The target is archaeal ribonuclease P protein component 4.

Target sequence: MKTDPKLHALILERIGRLMGLAEENQRKNPSRAKRYVALAGRMSTRYRVRMPERFKKRICKVCSRYWIPGYNVTVRLNRRNRTVEYRCECGALRRFGYTEKKK

Starting binder: DYDRIFEEAVDDFGDDIADVAREYYEKNKDKIIEKFEKKGLSDPEIGLAFFDILTNIAQKYWDQ

Computed backbone of the complex, before any changes:
Amino acid sequence: MKTDPKLHALILERIGRLMGLAEENQRKNPSRAKRYVALAGRMSTRYRVRMPERFKKRICKVCSRYWIPGYNVTVRLNRRNRTVEYRCECGALRRFGYTEKKK
Amino acid sequence: DYDRIFEEAVDDFGDDIADVAREYYEKNKDKIIEKFEKKGLSDPEIGLAFFDILTNIAQKYWDQ
Repeated sequence: MKTDPKLHALILERIGRLMGLAEENQRKNPSRAKRYVALAGRMSTRYRVRMPERFKKRICKVCSRYWIPGYNVTVRLNRRNRTVEYRCECGALRRFGYTEKKK
Repeated sequence: DYDRIFEEAVDDFGDDIADVAREYYEKNKDKIIEKFEKKGLSDPEIGLAFFDILTNIAQKYWDQ
């Protein structure tokens, strides 16, 4: 499948809007936030647009929560393994590698 | 086909939004289609445009 670069950019913009809506709703209406996260994922799959890392680090793959560090996910640095560990309220654990470089 | 593409987009939003969305679509279908045809949208672009409409409906009726 060939994705027009203009269409690809438009889809990424919509994914970002859905993630923003999830963030706005996670504290007040967590079930609604979960629906927005799910919609963002479906757009990524349907249009074959890779989810940016900045959004992957905000999604629990197990329960679909929008992660707000310090609220519903604990973020810890594991320097031995050079990973950042995200522990969701639901119990899921995700690890992301990091380098010595700043973000 | 617009109706098929619309229903495919609706499937992603769940049944509660689907009823509101179908009512909106039926009321505004001719205007929507005229606009899409004037722009010459492809099937993927039509799907995205419907997704935008559905997202706006969801915001208006669920986030209040």

Every structure and binding outcome described here comes from computation, and none has been measured.

Q: The binder's A58, in helix 3, has no lasting contact with the target. What does the substitution A58→Y do?

A: The variant is expected to be a weaker binder than its parent, the starting design. The tyrosine reaches target R32, R35 and Y36, but the binder's W62 loses its contact with R35. The new ring may be competing for a surface that the tryptophan already uses.

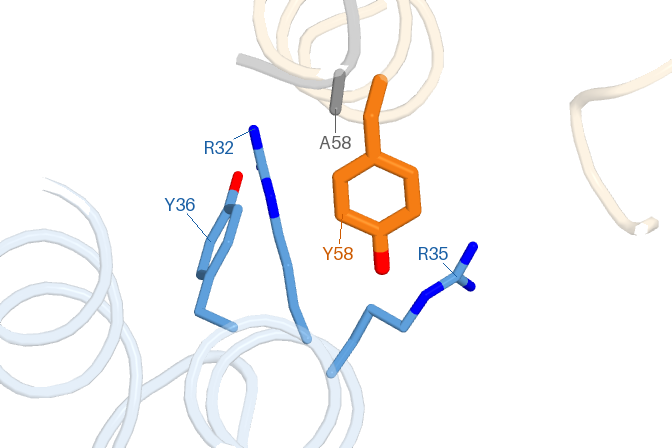
A58→Y beside target R32, R35 and Y36, with the old side chain gray, the new one orange and target residues blue. Only one of the repeated predictions is pictured each time, with dashes for its possible hydrogen bonds; the text follows the consensus of the predictions, so the two can differ.

Q: W62, in the binder's helix 3, lies against target R32 and R35. How does W62→Y fare?

A: Weaker binding is predicted, and the binder can no longer be placed reliably on the target. Arginine side chains stack well against aromatic faces, and tyrosine's single ring probably covers this pair less well than tryptophan's fused rings.

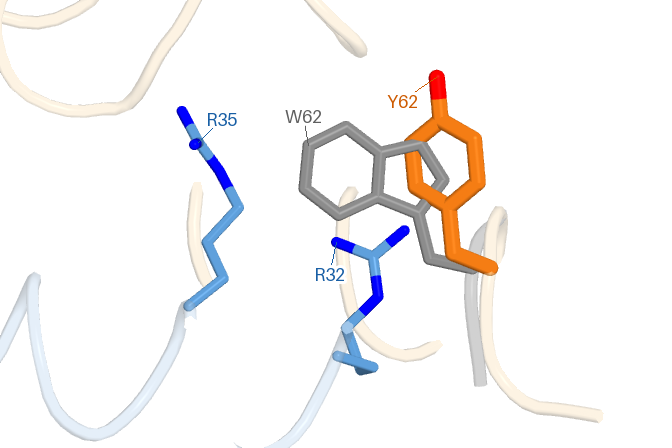
W62→Y with target R32 and R35.

Q: In binder helix 2, D16 forms a salt bridge with target R35. What happens with D16→N?

A: This is expected to be a weaker binder. Asparagine only grazes R35, and the backbone hydrogen bond between binder F13 and that arginine disappears. The amide is close to aspartate in shape, so the missing negative charge is the likely cause.

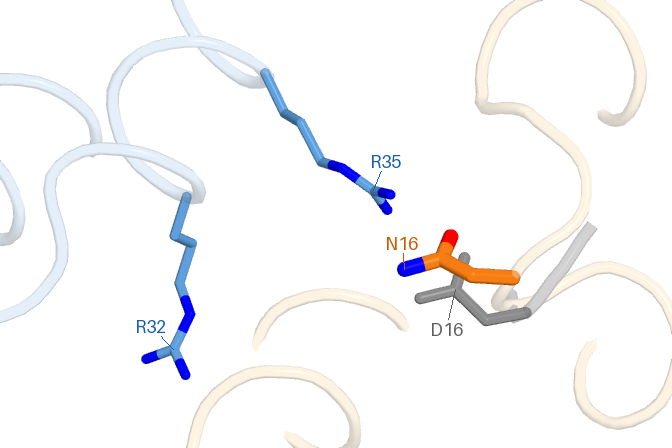
D16→N near target R32 and R35.

Q: F13, in binder helix 1, rests against target L39 and hydrogen-bonds to R35 through its backbone. What follows from F13→L?

A: The prediction is a weaker binder, with no dependable binding arrangement. Leucine is still hydrophobic and offers the same backbone groups, which suggests that the size or flat shape of phenylalanine matters beside L39.

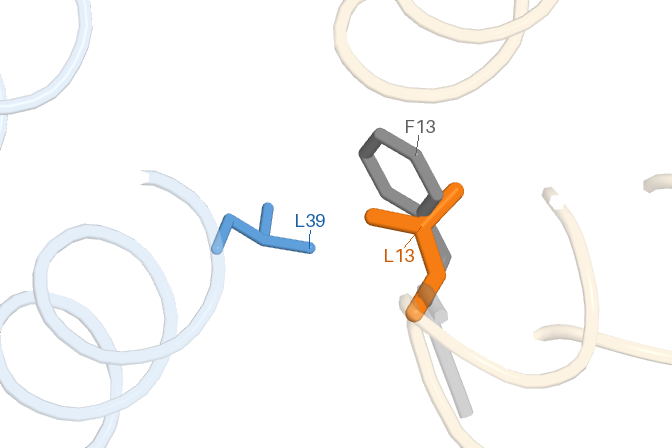
F13→L next to target L39.

Q: Consider again the binder's D16, the salt-bridge partner of target R35. What does D16→A do?

A: It is expected to give a weaker binder, and the model of the complex becomes uncertain. Alanine and asparagine differ in size and polarity, but neither is charged, which supports the idea that R35 needs an acidic partner.

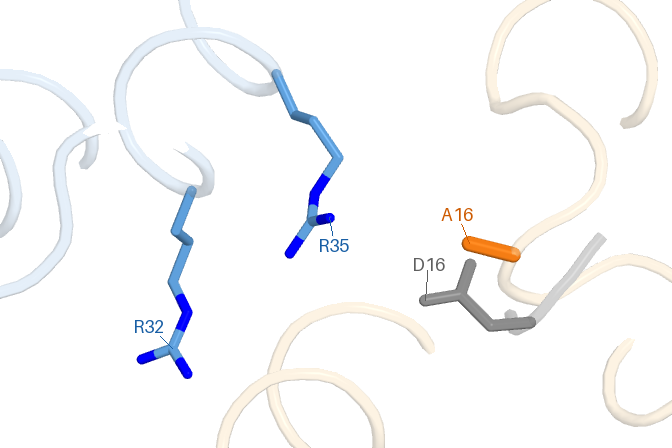
D16→A near target R32 and R35.

Q: In binder helix 1, E8 brushes target R46, while F13 contacts L39 and R35. How does E8→H + F13→I compare with the parent?

A: A weaker binder is expected, and no trustworthy placement emerges. The two effects cannot be separated, although losing the ring at position 13 was already unfavorable when leucine replaced it.

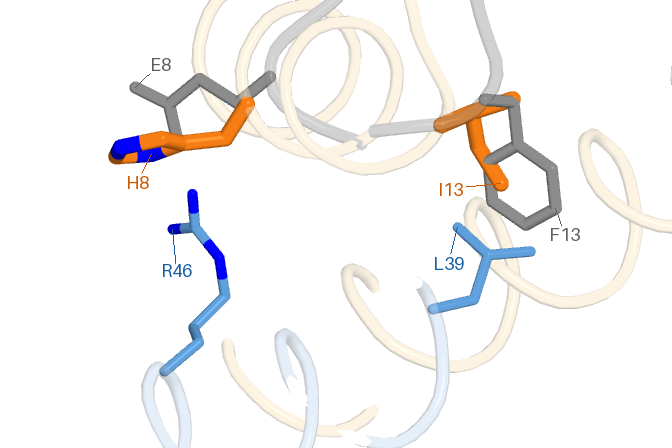
E8→H + F13→I with target L39 and R46.

Q: The binder's E8 only skims target R46, and D63, near the end of helix 3, only skims R32. What comes of E8→Q + D63→Q?

A: Predicted binding is about the same, so the starting design stays the parent. Q8 settles against R46, while Q63 remains marginal to R32. Binder L48 trades contacts with target L10 and R14 for L7 and Y47, losing its hydrogen bond to Y47, and binder T55 reaches R17. Neither acid had a salt bridge in this parent, which may explain the tolerance.

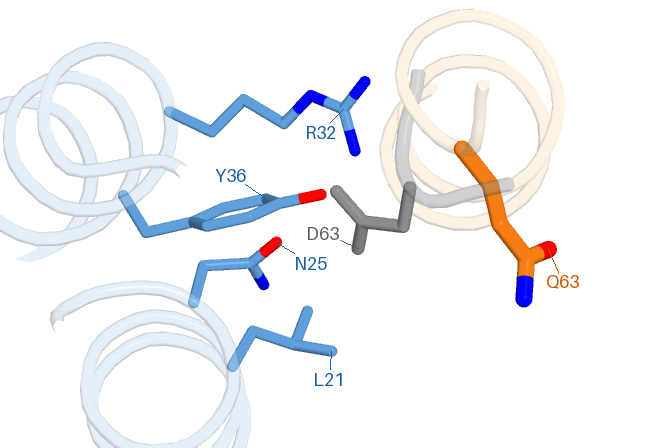
D63→Q, one of the pair, with target L21, N25, R32 and Y36.

Q: In binder helix 3, L48 nestles among target L10, I11 and R14 and has a backbone hydrogen bond to Y47, while A58 has no regular partner. What about L48→P + A58→K?

A: The pair is expected to make a weaker binder, whose position on the target is unresolved. Proline could disrupt the helix as well as remove a hydrophobic contact, and lysine could be repelled by nearby target arginines. Either or both may be responsible.

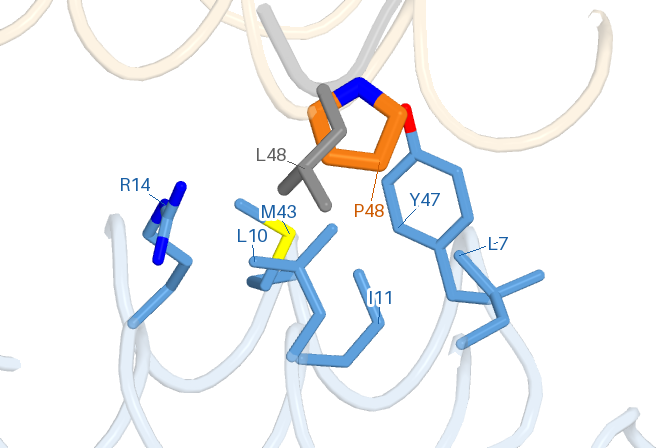
L48→P, one of the pair, among target L7, L10, I11, R14, M43 and Y47.

Q: G14, in the loop after the binder's first helix, makes only glancing contact with target R35. What is the effect of G14→E?

A: The result is expected to be a weaker binder, and it cannot be docked with confidence. Contacts do not explain this, since an acid might seem to suit R35. The turn may need a backbone shape that glycine adopts more easily.

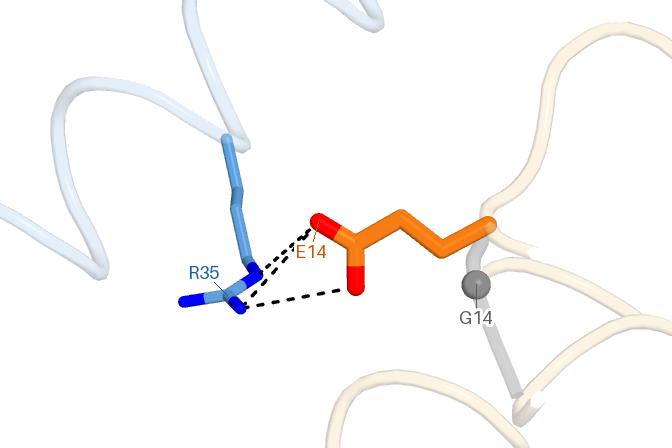
G14→E near target R35.

Q: In binder helix 3, T55 lightly touches target L18 and L21, and D63 lightly touches R32. How does T55→L + D63→Y turn out?

A: This variant is expected to be a stronger binder, and it becomes the parent. L55 fits against target L18, L21 and Y36, and Y63 lies along R32, though binder Q59 loses contact with L21. Leucine plausibly suits this hydrophobic patch better than small, polar threonine, but this trial alone cannot divide the credit.

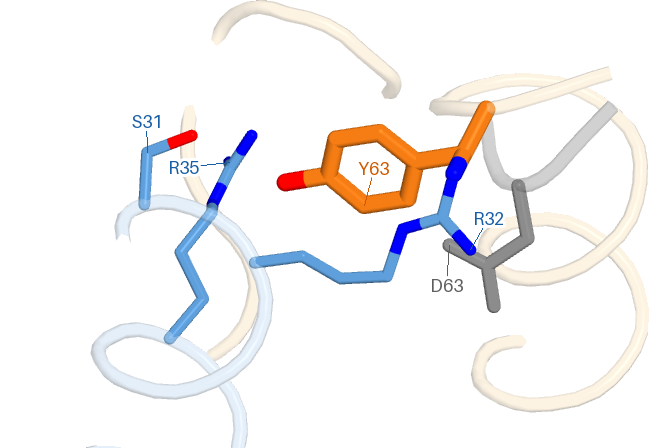
D63→Y with target S31, R32 and R35, showing the old binder laid onto the new pose.

Q: In helix 3 of this parent, F51 contacts target R14, L18 and M43, and Y63 contacts R32. What do we get from F51→V + Y63→W?

A: A much weaker binder is predicted. V51 keeps only M43, and W63 hardly reaches R32. Valine probably leaves a gap where the ring spanned neighboring target helices, but both positions lose contact and may share the blame.

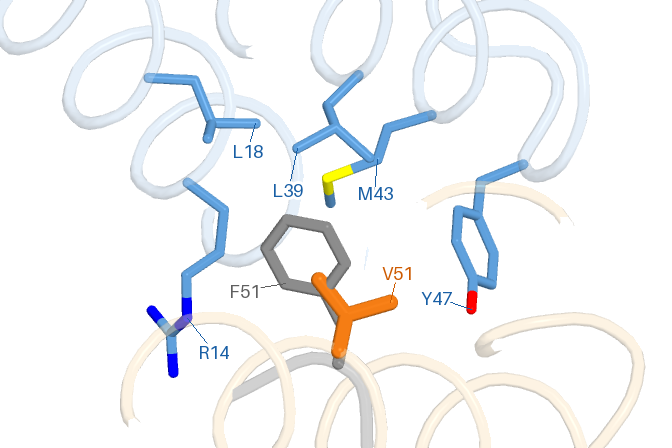
F51→V, one of the pair, with target R14, L18, L39, M43 and Y47.

Q: The binder's Y63 lies along target R32. What happens when Y63→D restores the original residue?

A: The design is expected to be a stronger binder and takes over as parent. D63 now forms a salt bridge with R32, which it scarcely reached at the start, and charge pairing appears to serve better than the ring. This parent differs from the starting design only by T55→L, so that substitution is sufficient for the predicted gain so far.

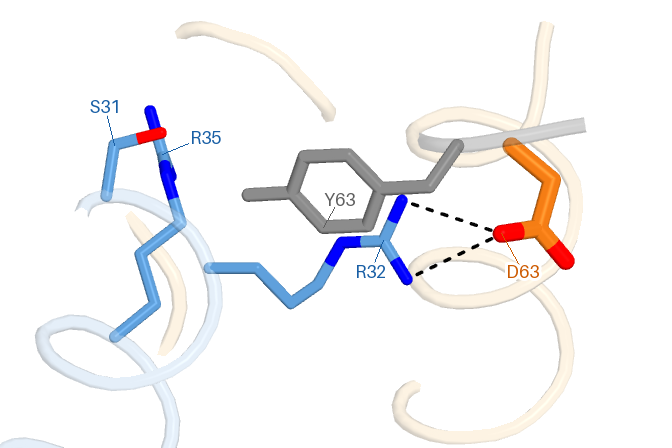
Y63→D with target S31, R32 and R35.

Q: P44, at the beginning of binder helix 3, sits against target M1, L7 and Y47. What does P44→F bring?

A: It is expected to be a weaker binder. The phenylalanine touches target T3, L7, I11 and Y47, and binder Q59 regains L21, so the contacts offer no clear explanation. Proline is well suited to the first turn of a helix, and its rigidity may be worth more than added bulk.

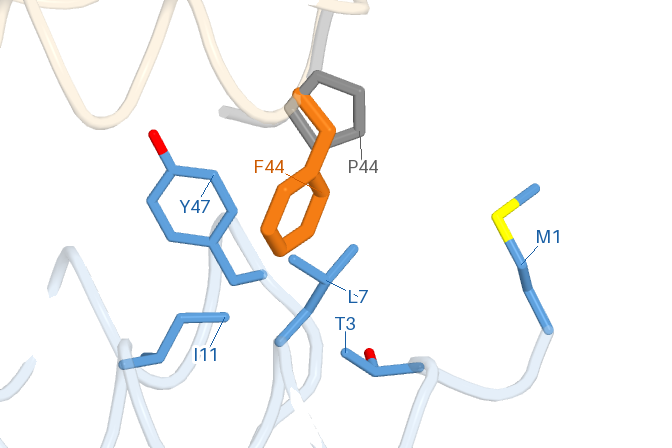
P44→F among target M1, T3, L7, I11 and Y47.

Q: Binder E8 now has a salt bridge and a backbone hydrogen bond with target R46, while L55 rests on L18 and Y36. How does E8→M + L55→N perform?

A: Expect a far weaker binder. M8 keeps the hydrogen bond and lies against R46, but cannot pair with its charge. N55 makes only faint contact with L18 and Y36. A polar amide is probably a poor match for that patch, though the lost salt bridge could also contribute.

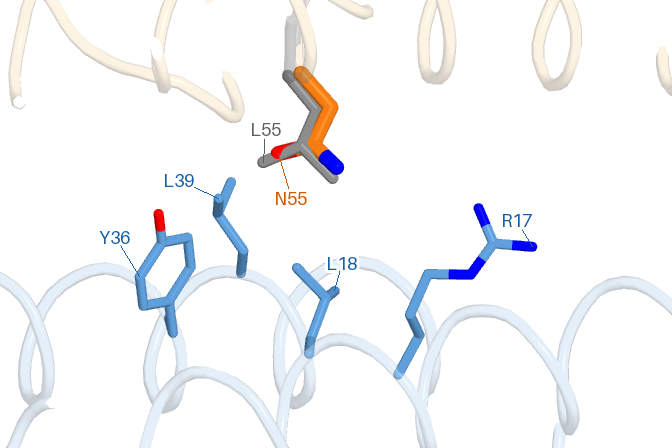
L55→N, one of the pair, with target R17, L18, Y36 and L39.

Q: In binder helix 1, D12 leans on target R42, shares a backbone hydrogen bond with it and forms a salt bridge with R46. In helix 3, Q59 touches target Y36. What results from D12→E + Q59→I?

A: The variant is expected to be a weaker binder. E12 keeps the same interactions, while I59 contacts L21 instead of Y36. Binder L55 and N56 gain contacts with target R17, but E8 loses its backbone hydrogen bond to R46. The interface may have shifted unfavorably, and neither substitution can be singled out.

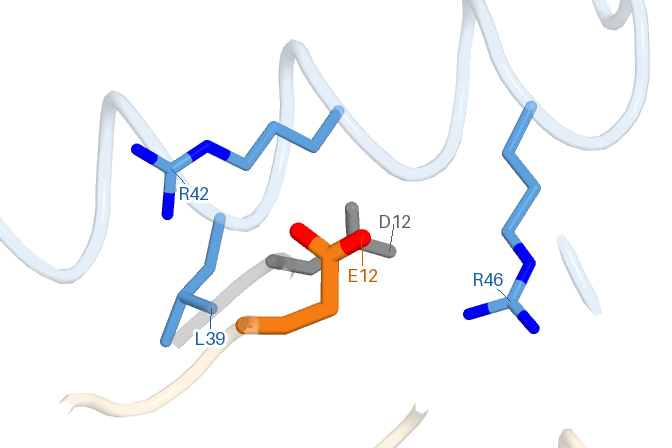
D12→E, one of the pair, with target L39, R42 and R46.

Q: S42, in the loop before binder helix 3, has no consistent target contact, and D63 pairs with target R32. What is the outcome of S42→A + D63→N?

A: Much weaker binding is predicted, with no reliable model of the complex. Asparagine removes the charge facing R32, although a neutral residue there was tolerated in an earlier parent that lacked the salt bridge. Serine often caps the start of a helix, so alanine may also unsettle the binder itself.

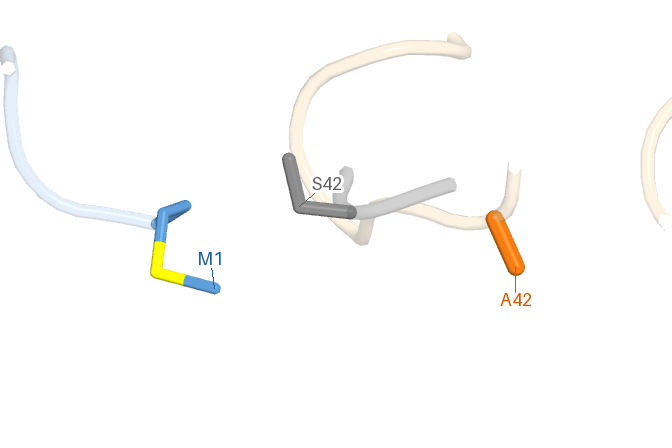
S42→A and target M1, with the variant laid onto the earlier design's pose.

Q: The binder's L55 sits against target L18 and Y36. How does L55→I compare?

A: It is expected to be a much weaker binder. I55 touches R17 and L18 but misses Y36. Binder F51 loses target R14 and L18, and E8 loses its salt bridge with R46. New contacts from binder E45, N56 and Q59 to target K6, R17 and L21, respectively, do not compensate. Isoleucine, like the original threonine, branches close to the backbone, so leucine's shape seems to matter as well as its hydrophobicity.

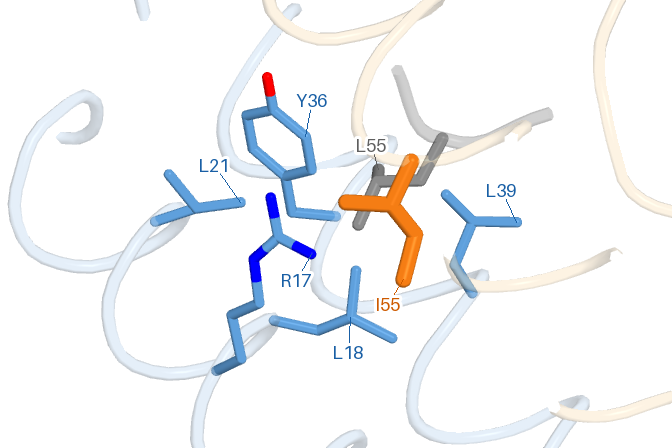
L55→I among target R17, L18, L21, Y36 and L39.

Q: A9, in binder helix 1, makes no sustained contact with the target. What does A9→I do?

A: A stronger binder is expected, and it becomes the parent. I9 reaches target R46, and binder P44 gains a backbone hydrogen bond to Y47. The isoleucine probably supports the arginine's hydrocarbon stem while binder E8 and D12 pair with its charged tip.

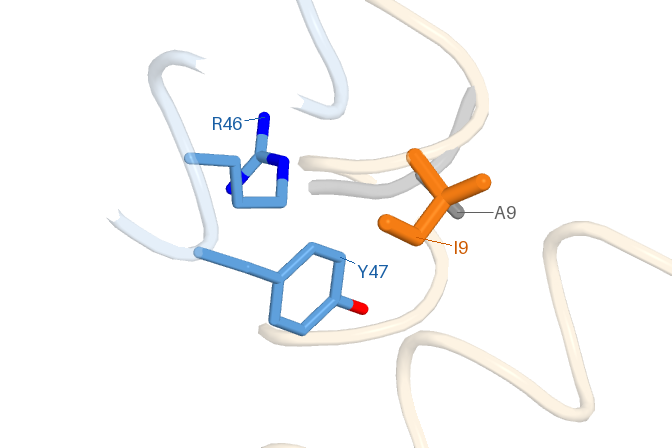
A9→I with target R46 and Y47.

Q: F51, in binder helix 3, lies among target L18, L39 and M43. What happens with F51→H?

A: This is expected to be a far weaker binder, with no convincing placement on the target. Histidine retains a ring but is smaller and polar, which probably suits this hydrophobic site poorly. Together with the earlier valine variant, it suggests a need for both bulk and nonpolar character.

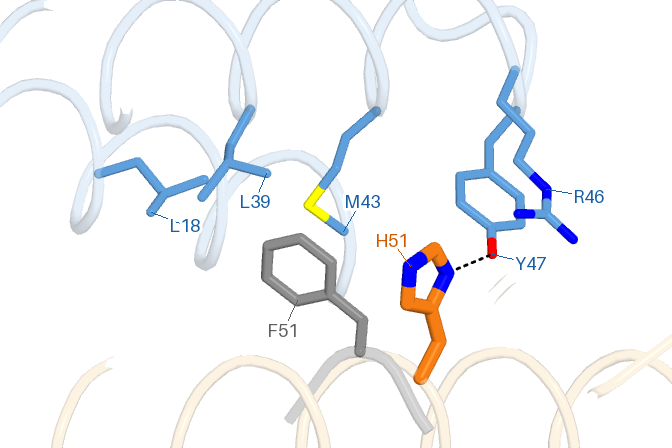
F51→H with target L18, L39, M43, R46 and Y47.

The best design overall carries A9→I + T55→L. It is expected to be a much stronger binder than the starting design, and its interface is predicted with confidence.

Final binder: DYDRIFEEIVDDFGDDIADVAREYYEKNKDKIIEKFEKKGLSDPEIGLAFFDILLNIAQKYWDQ

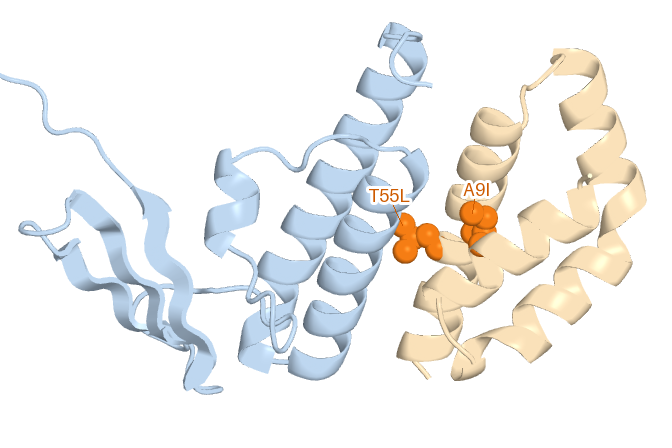
The whole final complex, with the target pale blue, the binder pale orange and the side chains that differ from the start as orange spheres.

For this target, the predictions favor a hydrophobic center bordered by acids that meet arginines. In the center, binder F51 fills the space among target L18, L39 and M43, F13 adjoins L39, and L55 covers L18. Both phenylalanine positions appear to need a large nonpolar ring, and position 55 favors leucine over threonine or isoleucine. At one end of helix 3, binder P44 and L48 meet target L7, L10, R14 and Y47. At the other, binder Q59 hydrogen-bonds to target Y36, and the broad ring of W62 lies against R32, R35 and Y36.

Around the edge, binder D16 pairs with target R35, D63 with R32, D52 with R14, and E8 and D12 with R46, which also gains nonpolar support from I9. Single substitutions support the acids at 16 and 63, while the case for the others rests mainly on modelled contacts.

The predictions argue against shrinking the aromatic residues, putting polar groups in the hydrophobic center, neutralizing D16 or crowding W62 with a ring at position 58. They also favor keeping G14 and P44, which probably shape the binder's backbone. Added contacts are worth pursuing when they leave the existing ones in place and preserve the fold.